Interviewer: How does a binder grip a site where small hydrophobic side chains lie among lysines and the polar backbone of a loop? That is the problem posed by this Fur family transcriptional regulator from Bacteroidales.

The target sequence is: MDESTCVKMLEKHGIRPTSNRIVVLKALAAAMNPSSISDLENKIVTIDKSGIFRSLMLFREHRLVHVLEDGDGGVKYELCLSHDEDEDEDMHVHFYCEQCHRLFCLHDMPVPQVDLPEGYSMTTVNYVVKGTCPQCAERCRHEH

The starting minibinder, of 76 residues, is: PSPSMRFLNSRAAVLGRTKSRLKGRAAEVKRRIAAGERTPELEAEKKEVQKELTEVFDKQYEVRQAMAAVRKAEAQ

Designer: It has to cover the greasy patches without stranding polar groups, and this binder brings two helices to the task. Every structure and outcome here is a computational prediction about the interface, not a measurement.

Interviewer: The starting design is our first reference. Binder Gln50, on helix 2, touches target Val23, Val45 and Thr46, and hydrogen-bonds to Thr46 and the backbone of Lys43, Val45 and Thr46. Tell me whether Q50L affects binding.

Designer: It seems to: predicted binding weakens sharply, and no reliable pose emerges. Leucine's side chain cannot form those hydrogen bonds, which probably anchor the helix.

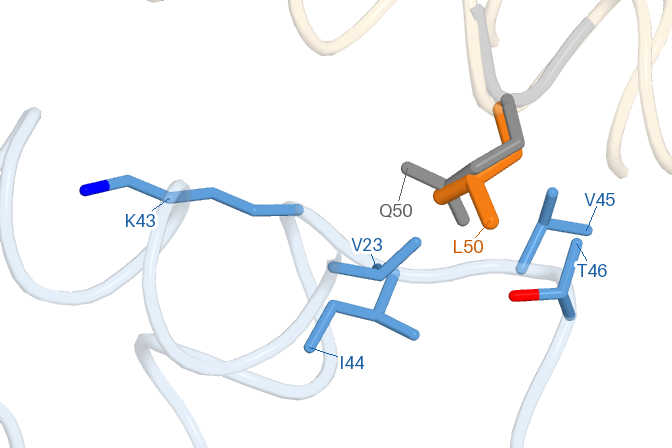
Q50L overlaid on the reference pose near target Val45 and Thr46, with the old side chain gray, the new one orange and target residues blue. In every panel, a dashed line is a polar contact in that particular model; a bond that most other predictions lack is treated as absent in the text.

Interviewer: Binder Lys46, on helix 2, rests against target Thr46. Would K46A help or hurt?

Designer: Help, by prediction, so it becomes the reference. Alanine only grazes Val45 and Thr46, while binder Ala26 leaves Val45 and Gln50 loses its bond to the Thr46 side chain. These contacts don't explain the gain.

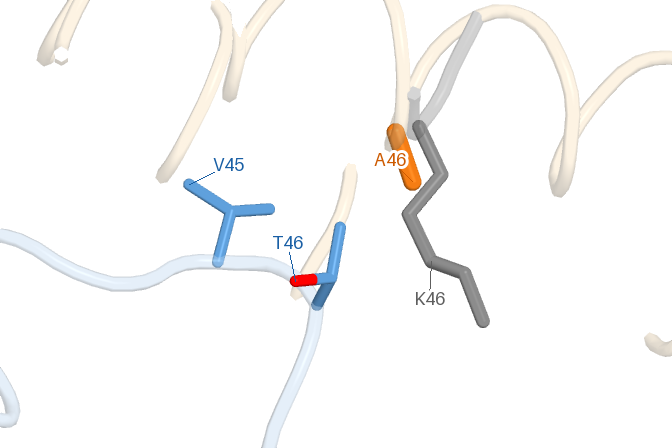
K46A beside target Val45 and Thr46.

Interviewer: Binder Phe57, on helix 2, lies against target Lys43. Should F57E be considered a downgrade?

Designer: Yes, a severe predicted downgrade, with no dependable placement. Glutamate might seem to suit a lysine, but the ring probably covers that lysine's hydrocarbon stem.

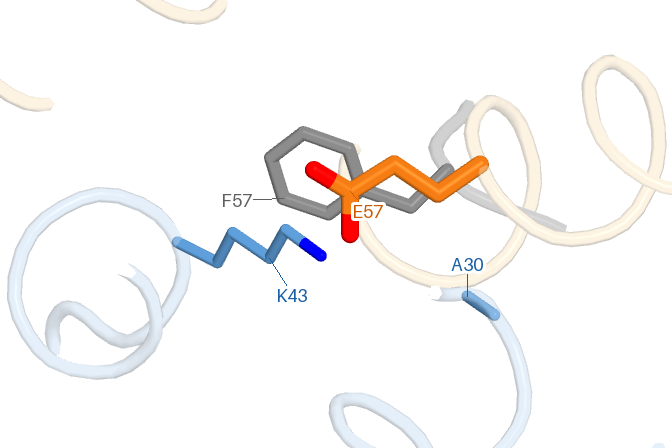
F57E beside target Ala30 and Lys43.

Interviewer: Along that helix, Lys47 grazes target Thr46, Phe57 meets Lys43, and Asp58 skims Met1, Lys26 and Ala30. Do K47L, F57K and D58F together improve recognition?

Designer: No, modelled recognition worsens greatly and the pose is uncertain. Losing the Phe57 ring is a plausible cause, though the mutations aren't separated.

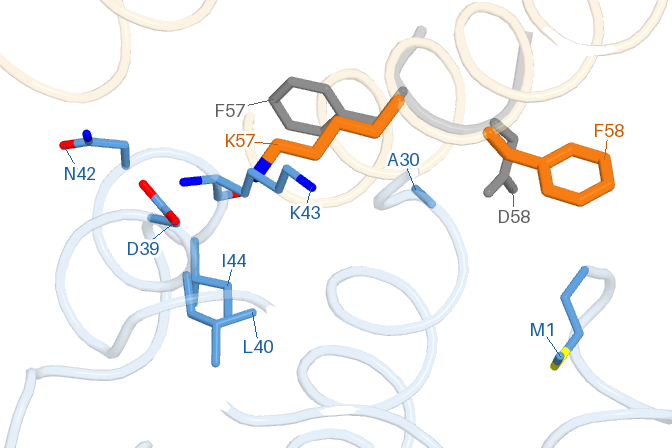
F57K and D58F overlaid on the reference pose near target Met1, Ala30 and Lys43.

Interviewer: Binder Lys23, on helix 1, just reaches target Asn42. Summarise the consequence of K23I.

Designer: Enhanced predicted binding, and the mutation joins K46A in the reference. Isoleucine still only brushes Asn42. Binder Ala26 and Val49 now meet target Val45, but Gln50 loses its bond to the Lys43 backbone and Tyr61 leaves Ala30 and Ala31. The gain may come from the helices settling differently.

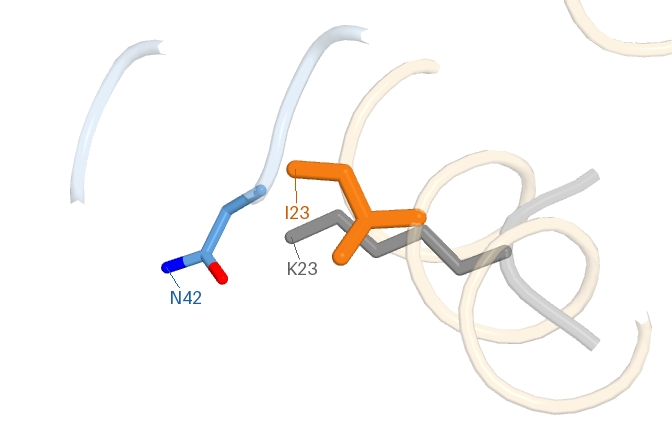
K23I beside target Asn42.

Interviewer: Binder Phe57 now sits among target Lys26, Ala27, Ala30 and Lys43. Also on helix 2, Asp58 forms a salt bridge with Lys26, while Arg64 touches Met32 and bonds to the Ala29 backbone. Tell me whether combining F57V, D58E and R64V affects binding.

Designer: It seems to: computed binding falls steeply, leaving no trustworthy pose. The valines may sacrifice both packing and hydrogen bonding, but no single mutation can be blamed.

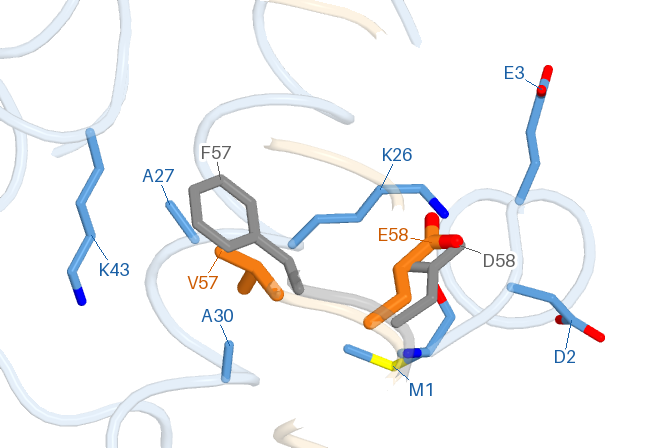
F57V and D58E overlaid on the reference pose near target Lys26, Ala30 and Lys43.

Interviewer: Would F57R, replacing the ring between those target lysines and alanines, help or hurt?

Designer: Hurt, badly, in the prediction, which cannot place the binder with confidence. Arginine probably fits the nonpolar patch poorly and brings positive charge near the lysines.

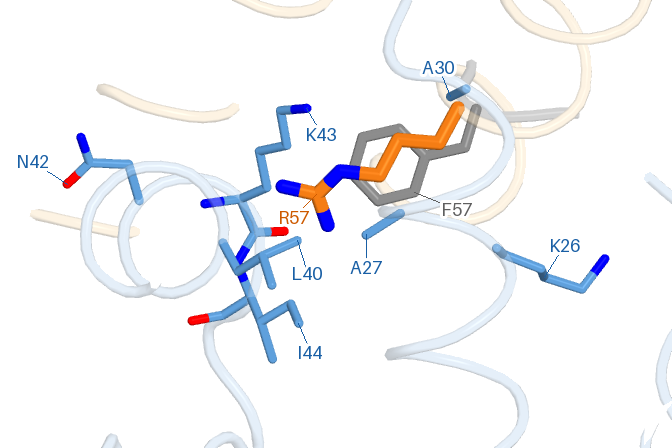
F57R overlaid on the reference pose near target Lys26, Ala27, Ala30 and Lys43.

Interviewer: Binder Gln50 currently bonds to the target's Thr46 side chain and the Val45 and Thr46 backbone. Is Q50E a downgrade?

Designer: Yes, a large predicted one. Glutamate keeps those bonds, although it leaves target Ile44, and binder Ala26 leaves Val45. Burying a charge is probably costly, and glutamate lacks the amide's ability to donate hydrogen bonds.

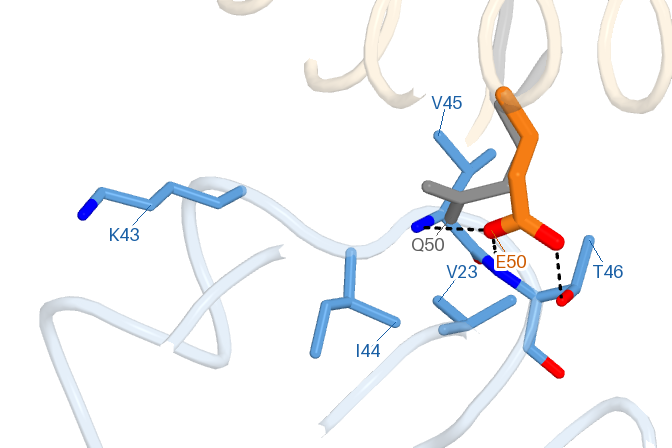
Q50E beside target Val23, Ile44, Val45 and Thr46.

Interviewer: Binder Gln50 holds that loop, Phe57 covers the lysine and alanine patch, and Gln60, further along helix 2, skims target Ala30. Do Q50F, F57E and Q60W improve recognition?

Designer: No, predicted recognition is far worse, with no settled arrangement. F57E was already damaging alone, and losing the Gln50 amide probably adds to the harm.

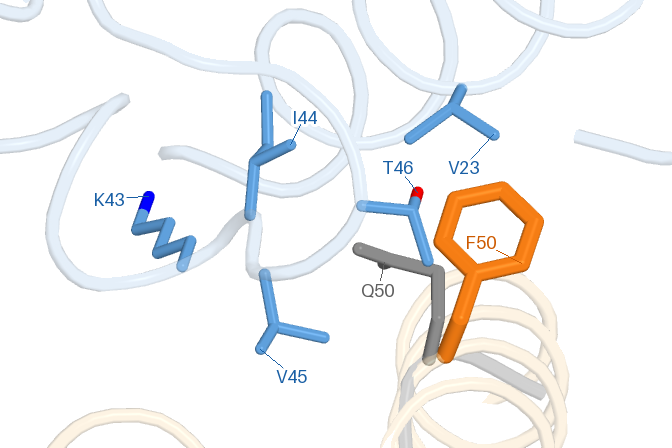
Q50F overlaid on the reference pose near target Val23, Val45 and Thr46.

Interviewer: Binder Lys19, on helix 1, sits near the like charge of target Lys43. On helix 2, Phe57 covers its patch and Tyr61 touches target Met1 and Ala29. Summarise the trial combining K19Y, F57Y and Y61S.

Designer: Greatly reduced predicted binding, without a credible pose. Serine removes an aromatic surface, but either new tyrosine could also be responsible.

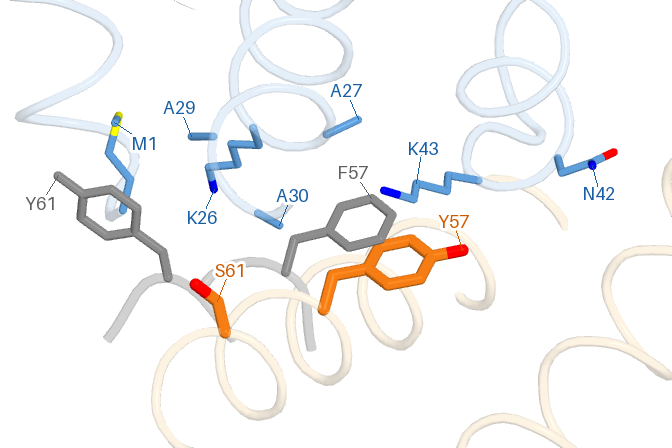
F57Y and Y61S near target Met1, Lys26, Ala29 and Lys43.

Interviewer: Then tell me whether F57Y alone, on that same patch, affects binding.

Designer: It seems to: modelled binding weakens greatly. Tyrosine keeps the ring's contacts and adds a hydrogen bond to the target's Lys43 backbone, yet binder Lys30 and Gln50 lose their packing against Val45. Accommodating the hydroxyl may disturb the grip on the loop.

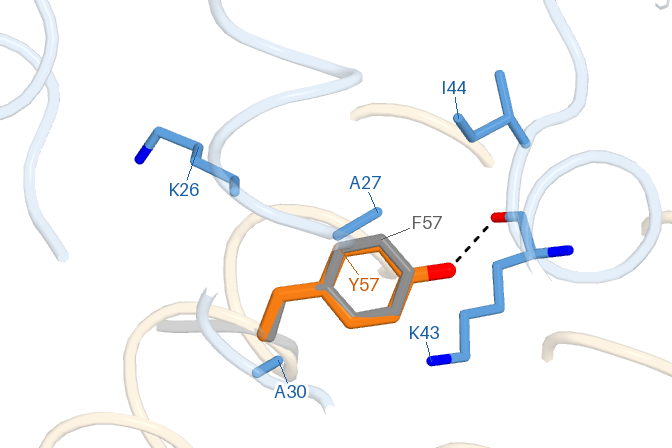
F57Y among target Lys26, Ala27, Ala30 and Lys43.

Interviewer: Binder Ala26, on helix 1, touches target Val45. Would A26R help or hurt?

Designer: Hurt, by a wide predicted margin, and the binder's position becomes unclear. There is probably too little room for arginine where this helix approaches the loop.

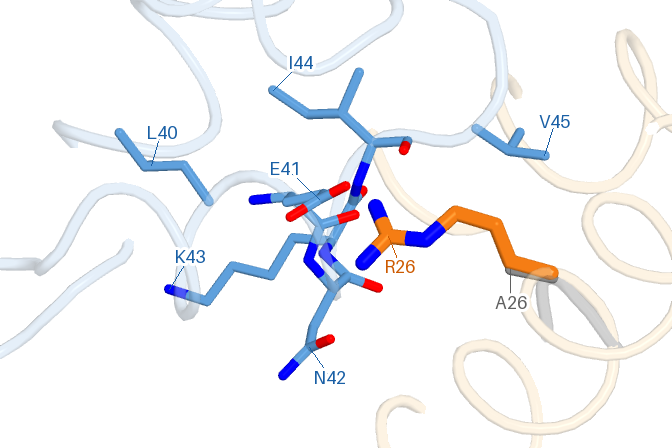
A26R overlaid on the reference pose near target Glu41, Asn42 and Val45.

Interviewer: Binder Lys19 faces target Lys43, Ala46 grazes Val45 and Thr46, and Tyr61 meets Met1 and Ala29. Is the combination of K19L, A46K and Y61F a downgrade?

Designer: No, a predicted upgrade, and the new reference. Leu19 rests on Lys43, the restored Lys46 reaches Val45, and Phe61 keeps the tyrosine's partners. Binder Gln60 gains contact with target Ala30, while Val49 leaves Val45 and Gln50 leaves Val23. Trading charge repulsion for packing at position 19 may help, but this trial doesn't isolate it.

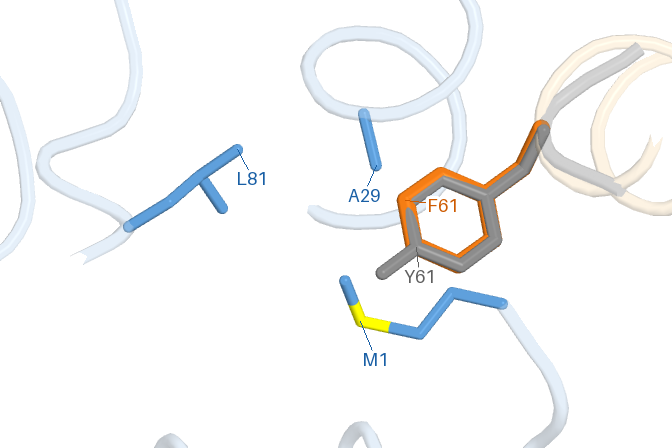
Y61F near target Met1, Ala29 and Leu81.

Interviewer: Binder Asp58 pairs with target Lys26. Does D58W improve recognition?

Designer: No, computed recognition worsens markedly. Tryptophan lies against target Met1 and Asp2, which apparently cannot make up for the lost salt bridge.

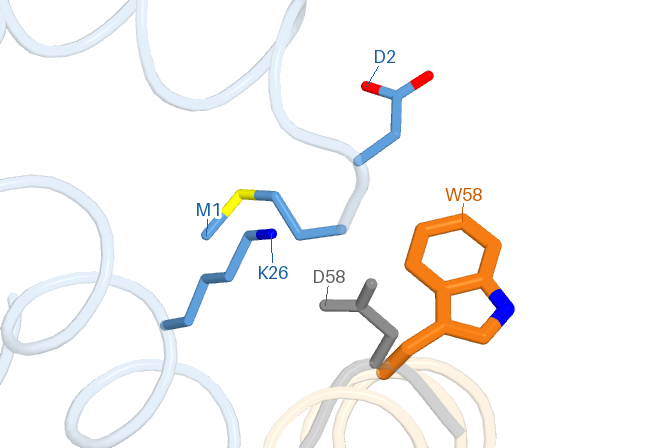
D58W near target Met1, Asp2 and Lys26.

Interviewer: Binder Lys46 now leans on target Val45. Summarise the consequence of K46H.

Designer: Much reduced predicted binding. Histidine hardly reaches Thr46, and binder Gln50 loses its bond to that side chain. Alanine lost the same bond yet helped in an earlier background, so the contacts alone don't explain this.

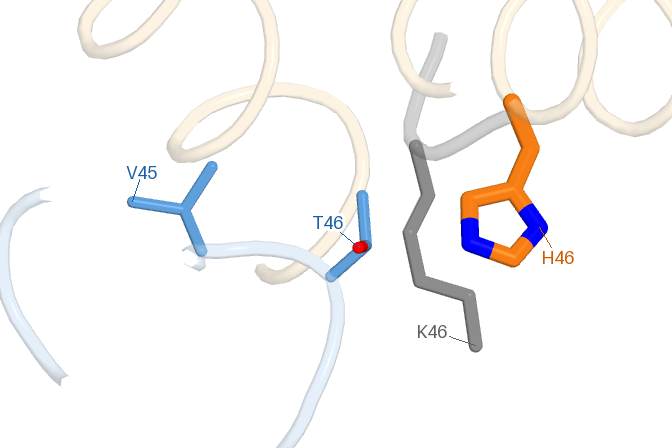
K46H beside target Val45 and Thr46.

Interviewer: Binder Lys30, on helix 1, touches target Val45 and hydrogen-bonds to the backbone of Glu41 and Ile44. Tell me whether K30L affects binding.

Designer: It seems to: predicted binding weakens. Leucine only skims Glu41 and Val45, and the likely cost is losing the amine that reached those backbone carbonyls.

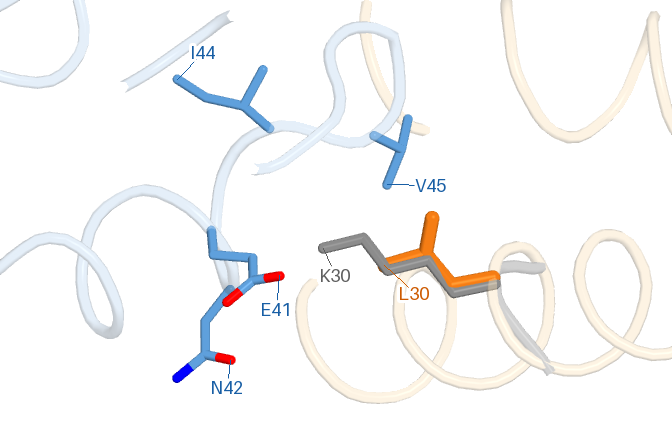
K30L near target Glu41, Ile44 and Val45.

Interviewer: On binder helix 1, Ile23 now contacts target Asn42 and Val29 contacts Val45. On helix 2, Phe61 meets Met1 and Ala29. Would I23F, V29A and F61H together help or hurt?

Designer: Hurt, heavily, as modelled. Phe23 adds contact with target Lys43 and His61 adds a bond to the Ala29 backbone, but the new alanine scarcely reaches Val45, and binder Lys46 leaves it. Uncovering Val45 may outweigh the additions, though the effects are entangled.

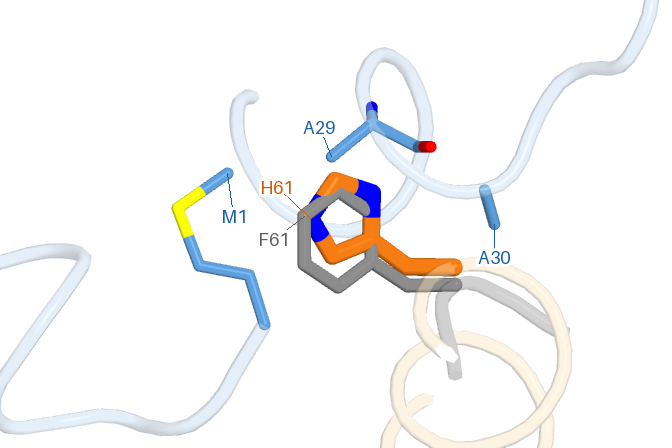
F61H near target Met1, Ala29 and Ala30.

Interviewer: With binder Phe61 against target Met1 and Ala29, should F61Y count as a downgrade?

Designer: No, essentially a lateral move in the prediction, so the reference keeps phenylalanine. Tyrosine touches the same residues, suggesting that the hydroxyl matters little and that Y61F contributed little to the earlier gain.

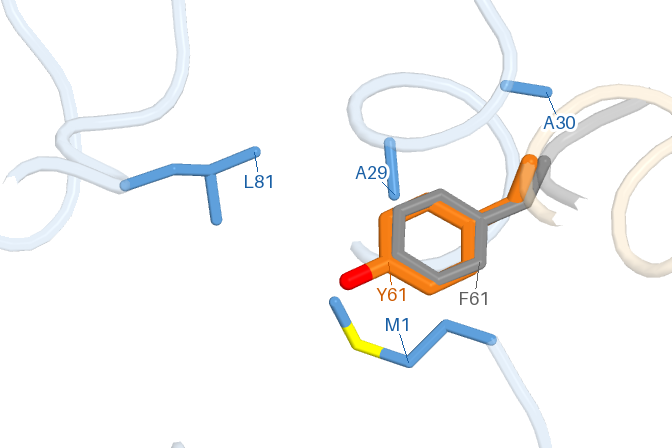
F61Y near target Met1, Ala29, Ala30 and Leu81.

Interviewer: Binder Gly16, on helix 1, has no consistent contact with the target. Does G16A improve recognition?

Designer: No; predicted recognition is about the same, and the reference stands. Alanine generally favors helices, but it makes no lasting contact here either.

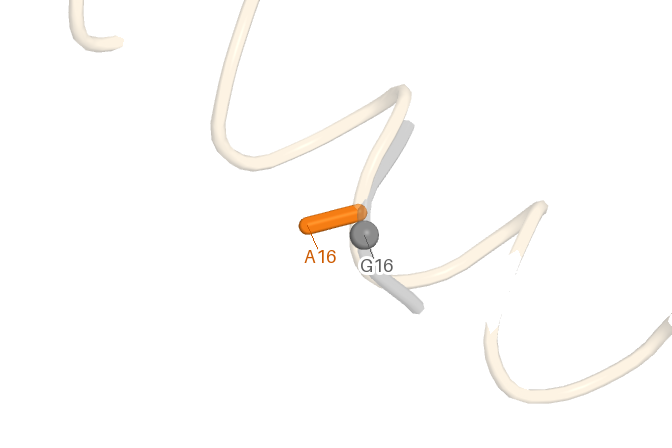
G16A, with no target residue close enough to draw.

Interviewer: Which design comes out best overall?

Designer: The one carrying K19L, K23I and Y61F, with position 46 back at lysine. It is predicted to bind far better than the start, with a confidently modelled interface.

Its sequence is: PSPSMRFLNSRAAVLGRTLSRLIGRAAEVKRRIAAGERTPELEAEKKEVQKELTEVFDKQFEVRQAMAAVRKAEAQ

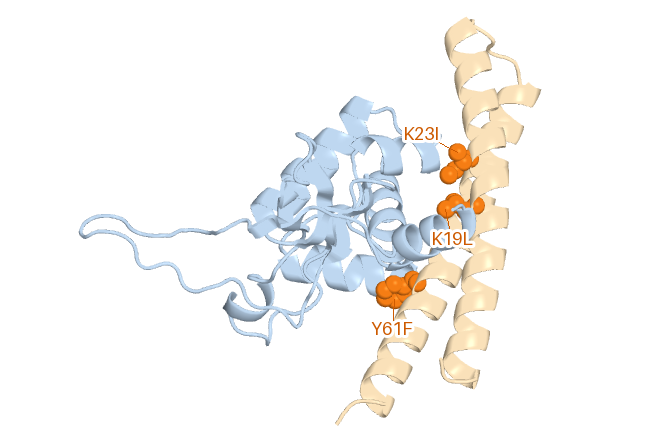
The whole final complex, with the target pale blue, the binder pale orange and side chains that differ from the start as orange spheres.

Interviewer: So what does this target want from a binder?

Designer: The predictions favor a neutral amide at binder position 50, bonding to the target's Val45 and Thr46 loop, and phenylalanine at 57, against Lys26, Ala27, Ala30 and Lys43. In support, they favor Lys30 reaching the target backbone and Asp58 pairing with target Lys26. Binder positions 19 and 23 suit aliphatic side chains, though leucine at 19 was never tested alone, and 61 accepts phenylalanine or tyrosine.

They argue against charge at 50 or 57, leucine at 30 or 50, arginine at 26, histidine at 46 and tryptophan at 58. Even an extra hydroxyl at 57 is disfavored, so a new hydrogen bond seems a poor trade when it loosens the packing around target Val45.